Engineer: The surface this antibody Fv covers is a mostly helical patch on a gene transfer agent family protein from Sphingomonadales.

The target sequence is: MSGANGARGEAALELGGERLVLRPSFAALVAAEEELGPLFSLVERAADGKLSLAEMAGLFWHCLAEPPAGLTREALGEAIVAAGLATLTPVLRGILGQILGGR

The starting heavy and light chains are: VH: EVQLVQSGAEVKKPGESLKISCKGSGYTFTDYDIGWVRQMPGKGLEWMGDITPLTSTTTYSEKFKVQVTISADKSISTAYLQWSSLKASDTAMYYCARDLFPSGLATAIVYAYWGQGTLVTVSS VL: DIVMTQTPLSLSVTPGQPASISCRSSQSDLAPVLKSFLHWYLQKPGQSPQLLIYKASNRASGVPDRFSGSGSGTDFTLKISRVEAEDVGVYYCSQTILPPFTFGQGTKVEIK

Modelled complex:
């Protein structure tokens, strides 16, 4: 699957055999801020290891570019738990880096 | 005691391949990212890239992306830096370094533990 | 790429006297969070780099309290309250906020 482009602020998330494209678009970031608070504060919490599972799931949810039909927030959260936080850190770092780099 | 032990010094000719290693011990290898840093003779430090051993996910400096391959073998707690065709300009000291924080706990990488370095000399 | 600029590049200090090294980031847009990703290293002659200060102000394990870091925005400082002979070497600041991660040019500290 070639839907993700790191140079354009995209990342790919492999969950349950699905490849999900994450894109921190303006709309995605506004939605993330409304739920999770200011983005720079979220970046600081993540840098310190203080980003909660719920916050990570929320950030990924809002950044889904083209979610499969029928994917729910709950199903995404369960998939994140099943994958394990350590496996998703590179994806999280990539998304936060794109947010910080302004691409 | 956390230790990163690197493979020994290498003397190579241009065009030869090389794979140097960094073996981690005293901790759970797959819990921490490993970075590679180059220091050319008499020069400062240059980050080359890093790897998350659990997932084999790599991030490269664009300067080095097509020149080296970073990999890891979880079964023997070892990270690698590899060239397919060395150049004289690859002559340098190469360090591996481990993040202070476990993966999944913090996104800020802080290289707290360093290997002893591997000197690579490439000359015709 | 984010450029980290250190001043001075060389410093000769009488033993027991203080030393101060500055590090400035080229990336002002990230000033609100840069301190969470700013670190200091010492490379003693013939040795690997060693972490001194992480996230601008936190001393690494085993680092003497004569070393301190401070700063915010794009400007950061490493201070050595009383330089000892074992403190000679090259000091680097480093940012890990955006790849490629970068180091300053280094500040060579010598005893005079």
């Amino acid at each position: 699957m070639s839907g993700a482009n790191g140079a354009r602020g995209e990342a790919a998330l492999e969950l349950g055999g699905e490849r999900l494209v994450l894109r921190p678009s303006f709309a995605a970031l506004v939605a993330a801020e409304e739920e999770l608070g200011p983005l720079f504060s979220l970046v600081e919490r993540a840098a310190d290891g203080k980003l909660s599972l719920a916050e990570m799931a929320g950030l990924f949810w809002h950044c889904l570019a083209e979610p499969p039909a029928g994917l729910t927030r709950e199903a995404l959260g369960e998939a994140i738990v099943a994958a394990g936080l350590a496996t998703l850190t590179p994806v999280l770092r990539g998304i936060l880096g794109q947010i910080l780099g302004g691409r | 005691e956390v230790q990163l032990v690197q493979s020994g010094a290498e003397v190579k000719k241009p065009g030869e391949s090389l794979k140097i290693s960094c073996k981690g011990s005293g901790y759970t290898f797959t819990d921490y990212d490993i970075g590679w840093v180059r220091q050319m003779p008499g020069k400062g430090l240059e980050w080359m890239g890093d790897i998350t051993p659990l997932t084999s996910t790599t991030t490269y400096s664009e300067k080095f992306k097509v020149q080296v391959t970073i990999s890891a073998d979880k079964s023997i707690s070892t990270a690698y830096l590899q060239w397919s065709s060395l150049k004289a300009s690859d002559t340098a000291m190469y360090y591996c370094a481990r993040d202070l924080f476990p993966s999944g706990l913090a996104t800020a990488i802080v290289y707290a533990y360093w290997g002893q370095g591997t000197l690579v000399t490439v000359s015709s | 790429d984010i450029v980290m600029t250190q001043t001075p590049l060389s410093l000769s200090v009488t033993p027991g006297q203080p030393a101060s090294i500055s590090c400035r980031s080229s990336q002002s847009d990230l000033a609100p969070v840069l301190k969470s990703f700013l670190h200091w290293y010492l490379q003693k002659p013939g040795q690997s780099p060693q972490l001194l200060i992480y996230k601008a102000s936190n001393r690494a394990s085993g680092v003497p309290d004569r070393f301190s870091g401070s700063g915010s925005g794009t400007d950061f400082t490493l201070k050595i309250s009383r330089v000892e002979a074992e403190d000679v070497g090259v000091y680097y600041c480093s940012q890990t906020i955006l790849p490629p991660f970068t180091f300053g040019q280094g500040t060579k500290v010598e005893i005079k």

How do they meet?

Analyst: All structures and binding effects here are computed, not measured. Numbering is sequential along each chain. The heavy loops cover target Ala86 to Arg93, with CDR-H3 reaching across to Ala46 and Ala47. The light loops cover target Phe40 to Asp48, along with Gly97 and Leu100.

Engineer: What does the first trial, heavy p.Thr55Tyr, do?

Analyst: This CDR-H2 threonine rests against target Thr87. The substitution is expected to hurt. Tyrosine also reaches target Ala86, but heavy Thr52 loses target Pro90, so the ring may displace its neighbour.

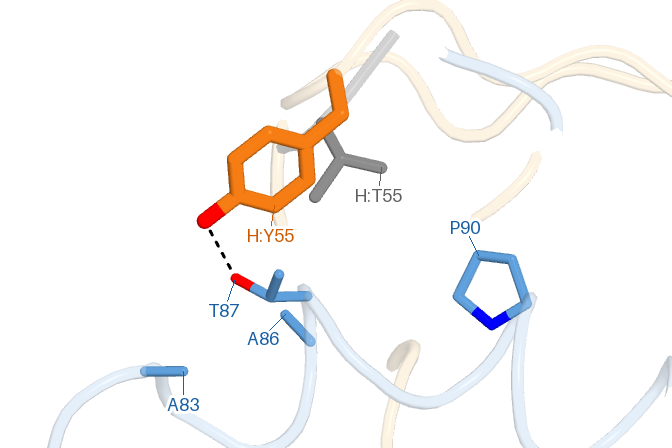
Heavy p.Thr55Tyr near target Ala86, Thr87 and Pro90, with the old side chain gray, the new one orange and target residues blue. Dashes in these pictures mark polar contacts in a single prediction; only those that persist from model to model count as bonds in the text.

Engineer: And heavy p.Thr107Phe with light p.Val33Ile?

Analyst: Heavy Thr107 hydrogen-bonds to target Ala46, Ala47 and Arg93 and touches Leu92; light Val33 meets target Phe40 and Glu44. The modelled interaction gets weaker. No reliable pose emerges, so crowding by phenylalanine is only a guess.

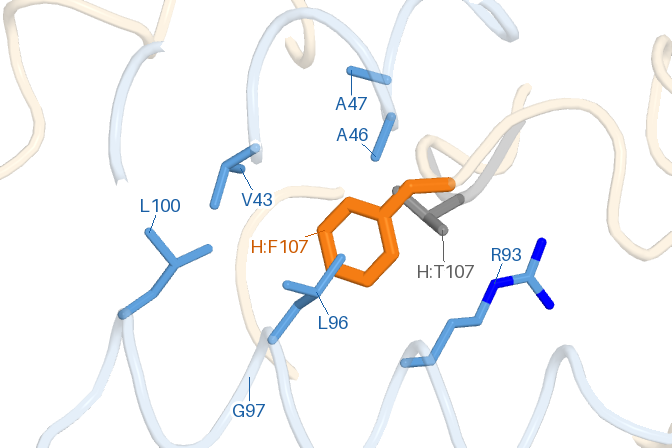
Heavy p.Thr107Phe near target Ala46, Arg93 and Leu96.

Engineer: What about heavy p.Thr57Arg?

Analyst: Threonine here in CDR-H2 lies against target Pro90. Arginine is expected to hurt. Its placement is uncertain, but a long, charged side chain may suit that nonpolar ring poorly.

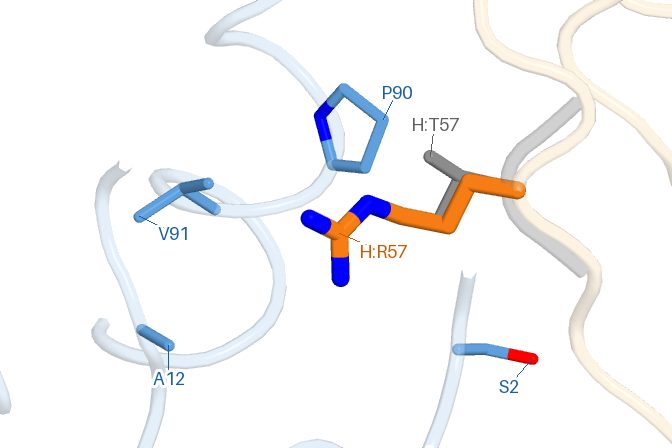
Heavy p.Thr57Arg near target Pro90 and Val91.

Engineer: How does light p.Val33Tyr fare?

Analyst: This is the CDR-L1 valine on target Phe40 and Glu44. The modelled interaction gets much weaker. There is no dependable pose, though the space may be too tight for a ring.

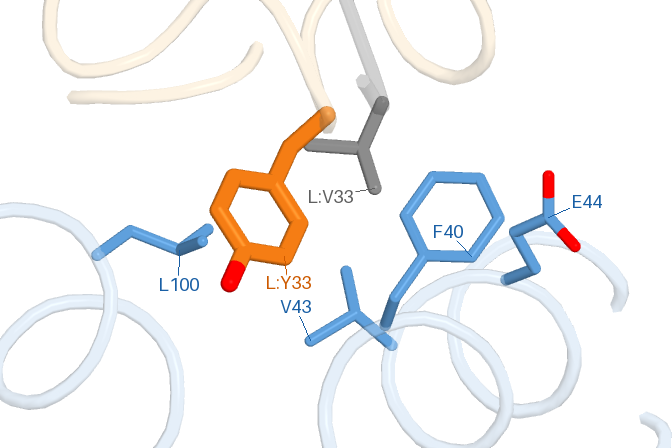
Light p.Val33Tyr near target Phe40, Val43 and Glu44.

Engineer: Suppose heavy p.Gly104Leu comes with light p.Asp29Tyr?

Analyst: The glycine backbone hydrogen-bonds to target Thr89, while the aspartate grazes target Phe40. Predicted binding stays about level. Leucine meets target Leu85 and Ala86, tyrosine bonds to the target Leu100 backbone, and heavy Ser103 takes over the Thr89 bond. The added contacts bring no clear gain.

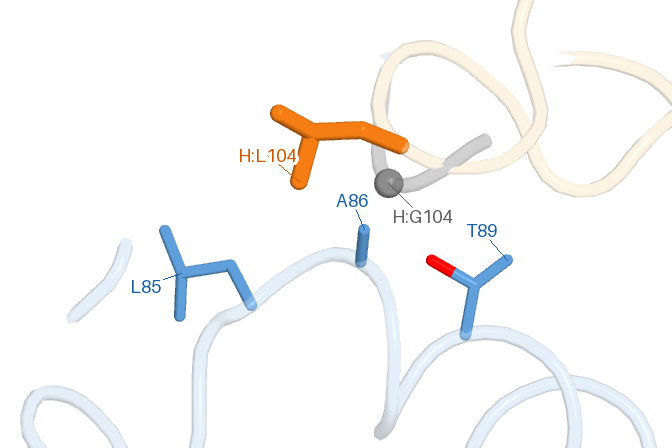
Heavy p.Gly104Leu near target Leu85, Ala86 and Thr89.

Engineer: What of light p.Ser36Tyr, p.Ile97Leu and p.Leu98Lys together?

Analyst: The serine skims target Glu44 and Ala47; in CDR-L3, the isoleucine contacts target Leu100 and the leucine target Gly97. This set is expected to hurt badly. The pose is unresolved, and no single substitution can be blamed.

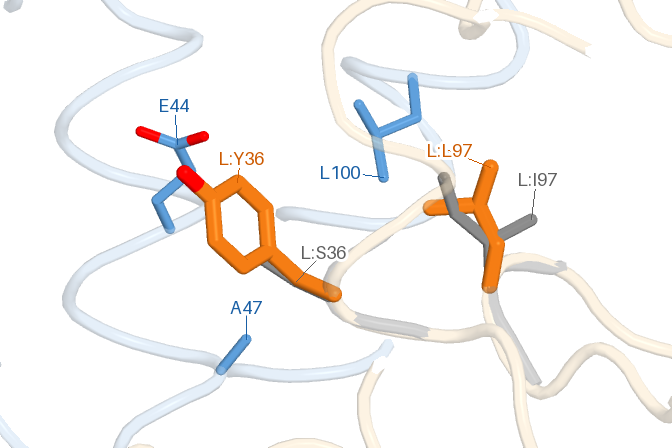
Light p.Ser36Tyr and p.Ile97Leu laid onto the earlier design's pose, near target Glu44, Ala47 and Leu100.

Engineer: And heavy p.Thr107His with light p.Val33Tyr?

Analyst: The threonine bridges target Ala46 and Arg93, and the valine meets target Phe40 and Glu44. The modelled interaction gets far weaker, with no trustworthy pose. The tyrosine is costly alone, so this says little about histidine.

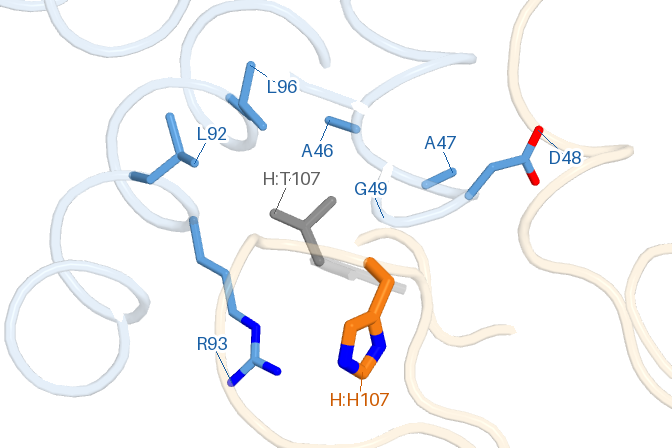
Heavy p.Thr107His near target Ala46, Leu92 and Arg93.

Engineer: What happens with heavy p.Ala106Pro?

Analyst: This CDR-H3 alanine brushes target Ala46 to Gly49, Thr89 and Arg93. Proline is expected to hurt greatly. The geometry is uncertain, but proline removes a backbone NH and restricts bending, which could distort a loop that binds through its backbone.

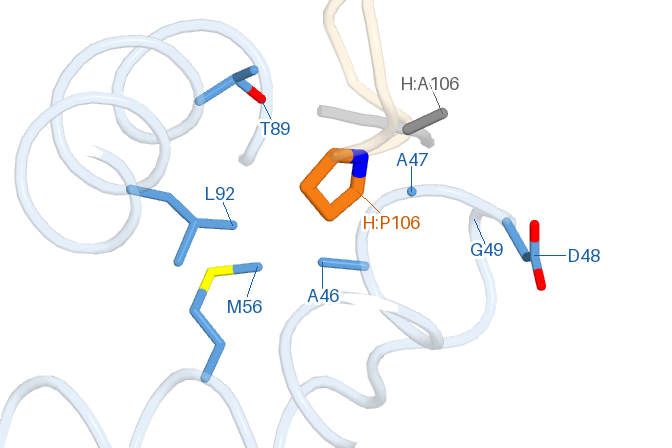
Heavy p.Ala106Pro near target Ala46, Gly49 and Thr89.

Engineer: How about heavy p.Leu105Glu and p.Thr107Val?

Analyst: The leucine shares a backbone hydrogen bond with target Gly49, and the threonine hydroxyl bonds to the backbone of target Ala46 and Ala47. The modelled interaction is essentially unchanged. Glutamate only grazes Gly49. Valine keeps threonine's backbone bonds and adds packing against target Arg93 and Leu96, perhaps offsetting the missing hydroxyl.

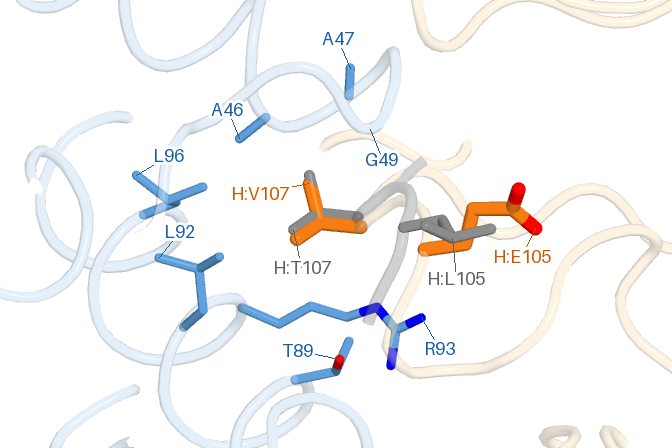
Heavy p.Thr107Val and p.Leu105Glu near target Ala46, Gly49 and Leu96.

Engineer: And heavy p.Leu105Gln with p.Ala108Tyr?

Analyst: The leucine has that bond to target Gly49, and the alanine sits against target Ala47. The pair is expected to hurt. Glutamine keeps the bond. Tyrosine bonds to the Ala47 backbone while light Lys55 stops doing so, suggesting competition for one partner.

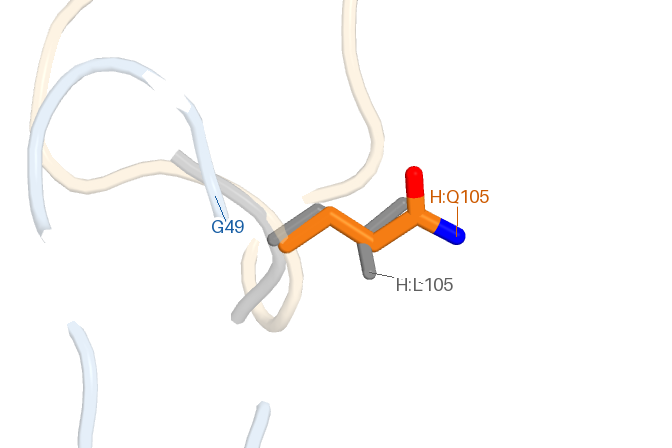
Heavy p.Leu105Gln near target Gly49.

Engineer: What about heavy p.Asp33Ala and p.Gly104Met with light p.Asp29Ser?

Analyst: In the starting design, still the best design so far, heavy Asp33 forms a salt bridge with target Arg93, heavy Gly104 bonds to target Thr89, and light Asp29 grazes target Phe40. The modelled interaction gets stronger, and all three carry forward. The bridge disappears and serine remains peripheral, but methionine meets target Ala86, and the backbones of heavy Ser103 and Leu105 bond to Thr89. A better-seated CDR-H3 may be responsible, though no substitution is isolated.

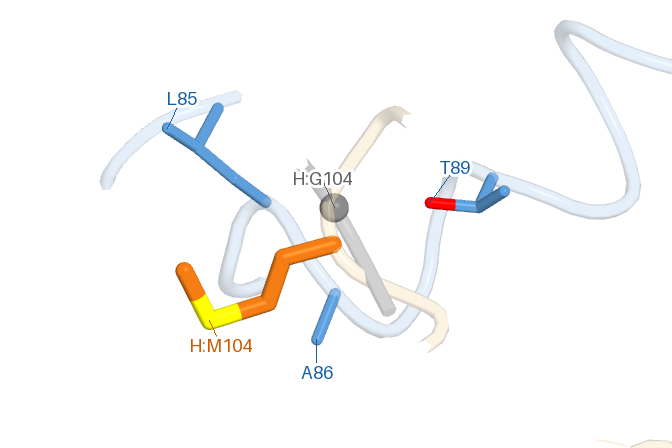
Heavy p.Gly104Met near target Leu85, Ala86 and Thr89.

Engineer: From there, what does light p.Leu98Ser do?

Analyst: The leucine now covers target Gly97, Leu100 and Gly101. With serine, the modelled interaction gets weaker. It scarcely reaches the glycines, and heavy Ala106 loses a backbone bond to target Arg93. This flat patch probably needs nonpolar bulk.

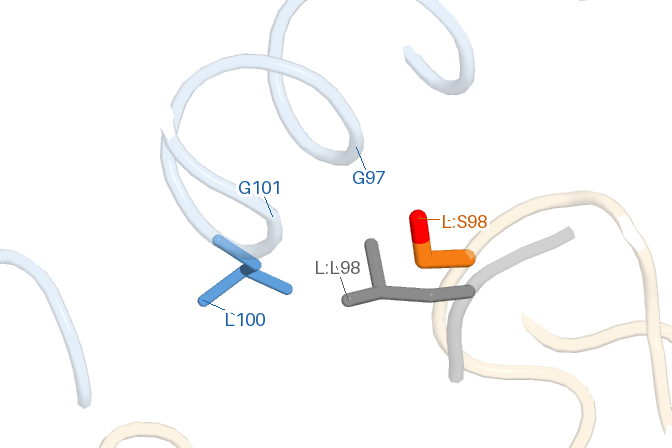
Light p.Leu98Ser near target Gly97, Leu100 and Gly101.

Engineer: And heavy p.Thr52Tyr with p.Thr107Asp?

Analyst: Heavy Thr52 touches target Pro90, and heavy Thr107 engages target Ala46, Ala47, Leu92 and Arg93. The pair is expected to help and joins the best design so far. Tyrosine spans target Ala86 and Pro90 and bonds to the Ala86 backbone. Aspartate keeps only a backbone bond to Arg93, with no salt bridge, while heavy Ala106 settles against Leu92 and Arg93. Tyrosine's reach may outweigh the losses, including some light Val33 packing, but the credit cannot be divided.

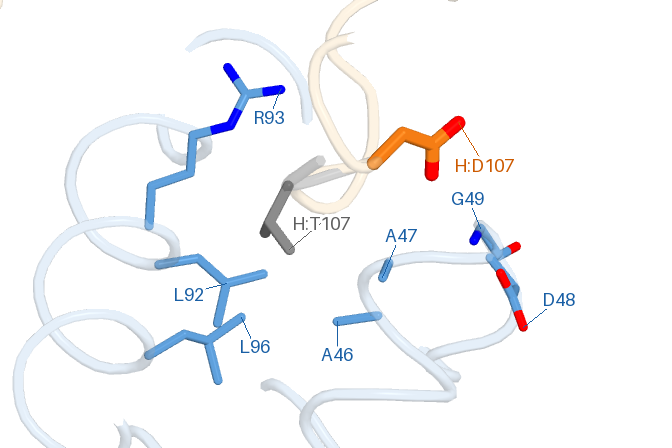
Heavy p.Thr107Asp near target Ala46, Leu92 and Arg93.

Engineer: What comes of heavy p.Ala108Val?

Analyst: The alanine touches target Ala47 and shares a backbone bond with it. Little change is predicted, so alanine stays. Valine loses that bond and the pose shifts: heavy Asp107 gains target Ala46 and Leu96 as packing elsewhere is lost, apparently an even trade.

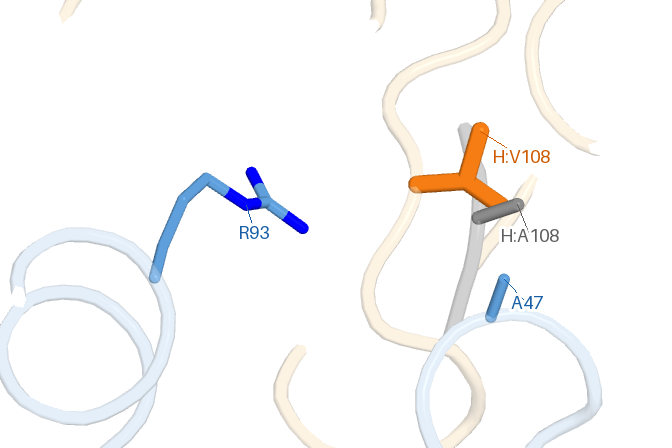
Heavy p.Ala108Val near target Ala47 and Arg93.

Engineer: How do heavy p.Thr57Lys and p.Ala106Phe fare?

Analyst: The threonine meets target Pro90, and the alanine target Leu92 and Arg93. The modelled interaction gets weaker. Lysine keeps Pro90, and phenylalanine contacts target Thr89 and Leu92. Heavy Asp50 gains a salt bridge to Arg93, but heavy Tyr52 loses its bond to target Ala86. The added bulk may unsettle both loops.

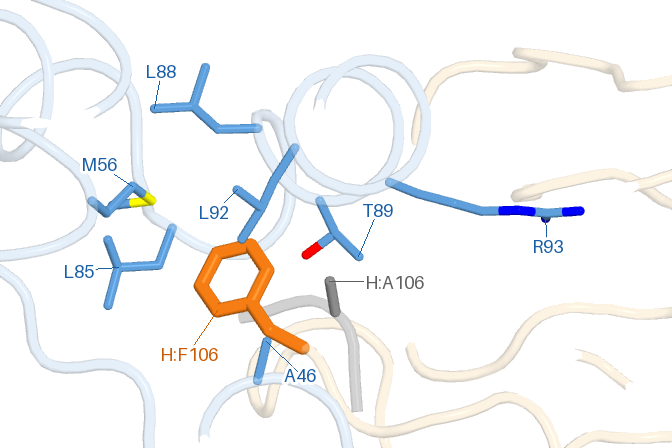
Heavy p.Ala106Phe near target Thr89, Leu92 and Arg93.

Engineer: What about heavy p.Ala33Asp?

Analyst: This CDR-H1 alanine has no lasting target contact. Restoring aspartate is expected to help, and it carries forward. The salt bridge to target Arg93 returns and heavy Tyr52 gains target Thr89, although heavy Ala106 and Asp107 lose their Arg93 contacts. Charge pairing seems worth more, so the earlier trio may have gained despite removing it.

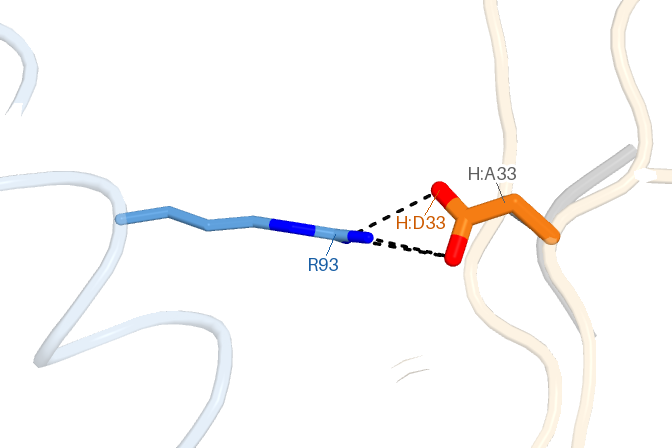
Heavy p.Ala33Asp near target Arg93.

Engineer: And light p.Leu98Val?

Analyst: Leucine now rests on target Leu100. The modelled interaction gets weaker. Valine keeps that contact, while heavy Met104 loses target Leu85. Shorter reach may matter, but the local contacts do not explain the drop.

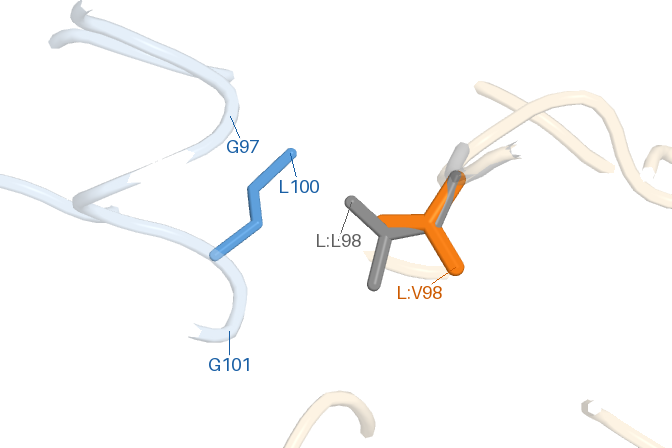
Light p.Leu98Val near target Gly97, Leu100 and Gly101.

Engineer: What do heavy p.Thr57Lys and p.Met104Leu do?

Analyst: The threonine lies on target Pro90, and the methionine on target Leu85. Together the substitutions are expected to hurt severely. Lysine retains Pro90, leucine meets target Ala86 instead, and light Leu98 gains packing. These modest changes do not account for so large a loss.

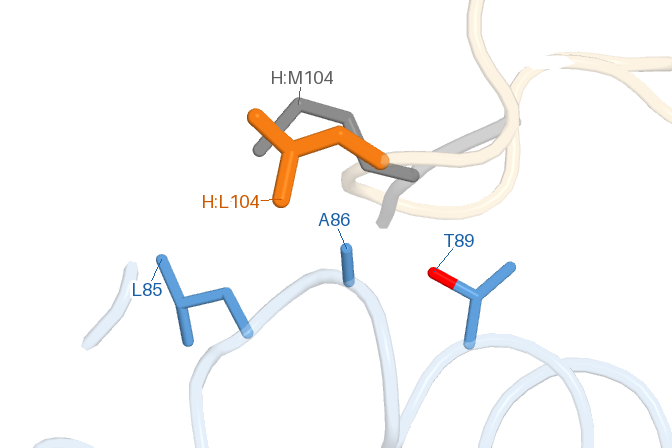
Heavy p.Met104Leu near target Leu85, Ala86 and Thr89.

Engineer: Which design is best overall?

Analyst: It carries heavy p.Thr52Tyr, p.Gly104Met and p.Thr107Asp with light p.Asp29Ser, and has heavy Asp33 restored. Its modelled interaction is far stronger than the starting design's, and its interface is confidently predicted.

Its chains are: VH: EVQLVQSGAEVKKPGESLKISCKGSGYTFTDYDIGWVRQMPGKGLEWMGDIYPLTSTTTYSEKFKVQVTISADKSISTAYLQWSSLKASDTAMYYCARDLFPSMLADAIVYAYWGQGTLVTVSS VL: DIVMTQTPLSLSVTPGQPASISCRSSQSSLAPVLKSFLHWYLQKPGQSPQLLIYKASNRASGVPDRFSGSGSGTDFTLKISRVEAEDVGVYYCSQTILPPFTFGQGTKVEIK

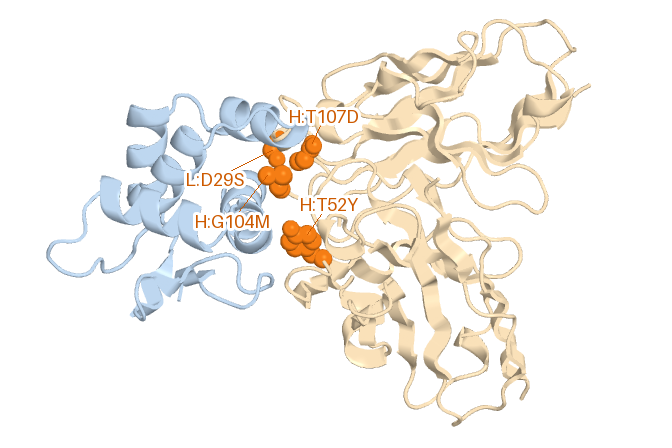
The whole final complex, with the target pale blue, the binder pale orange and side chains that differ from the start as orange spheres.

Engineer: So what does this target want from a binder?

Analyst: The predictions favor aspartate at heavy 33 facing target Arg93, amid largely nonpolar packing. Heavy Tyr52 covers target Ala86, Thr89 and Pro90, and heavy Met104 reaches target Leu85, though each arrives with other substitutions. Small alanines suit heavy 106 and 108, against target Leu92 and Ala47. At light 98, leucine beats serine and valine beside target Leu100, while light Lys35 and Lys55 pair with target Glu44 and Asp48.

The predictions disfavor tyrosine at light 33 or heavy 55, proline at heavy 106, and long positive side chains at heavy 57, although only arginine is tried there alone. Heavy 107 accommodates compact threonine, valine or aspartate; rings there appear only in pairs expected to hurt.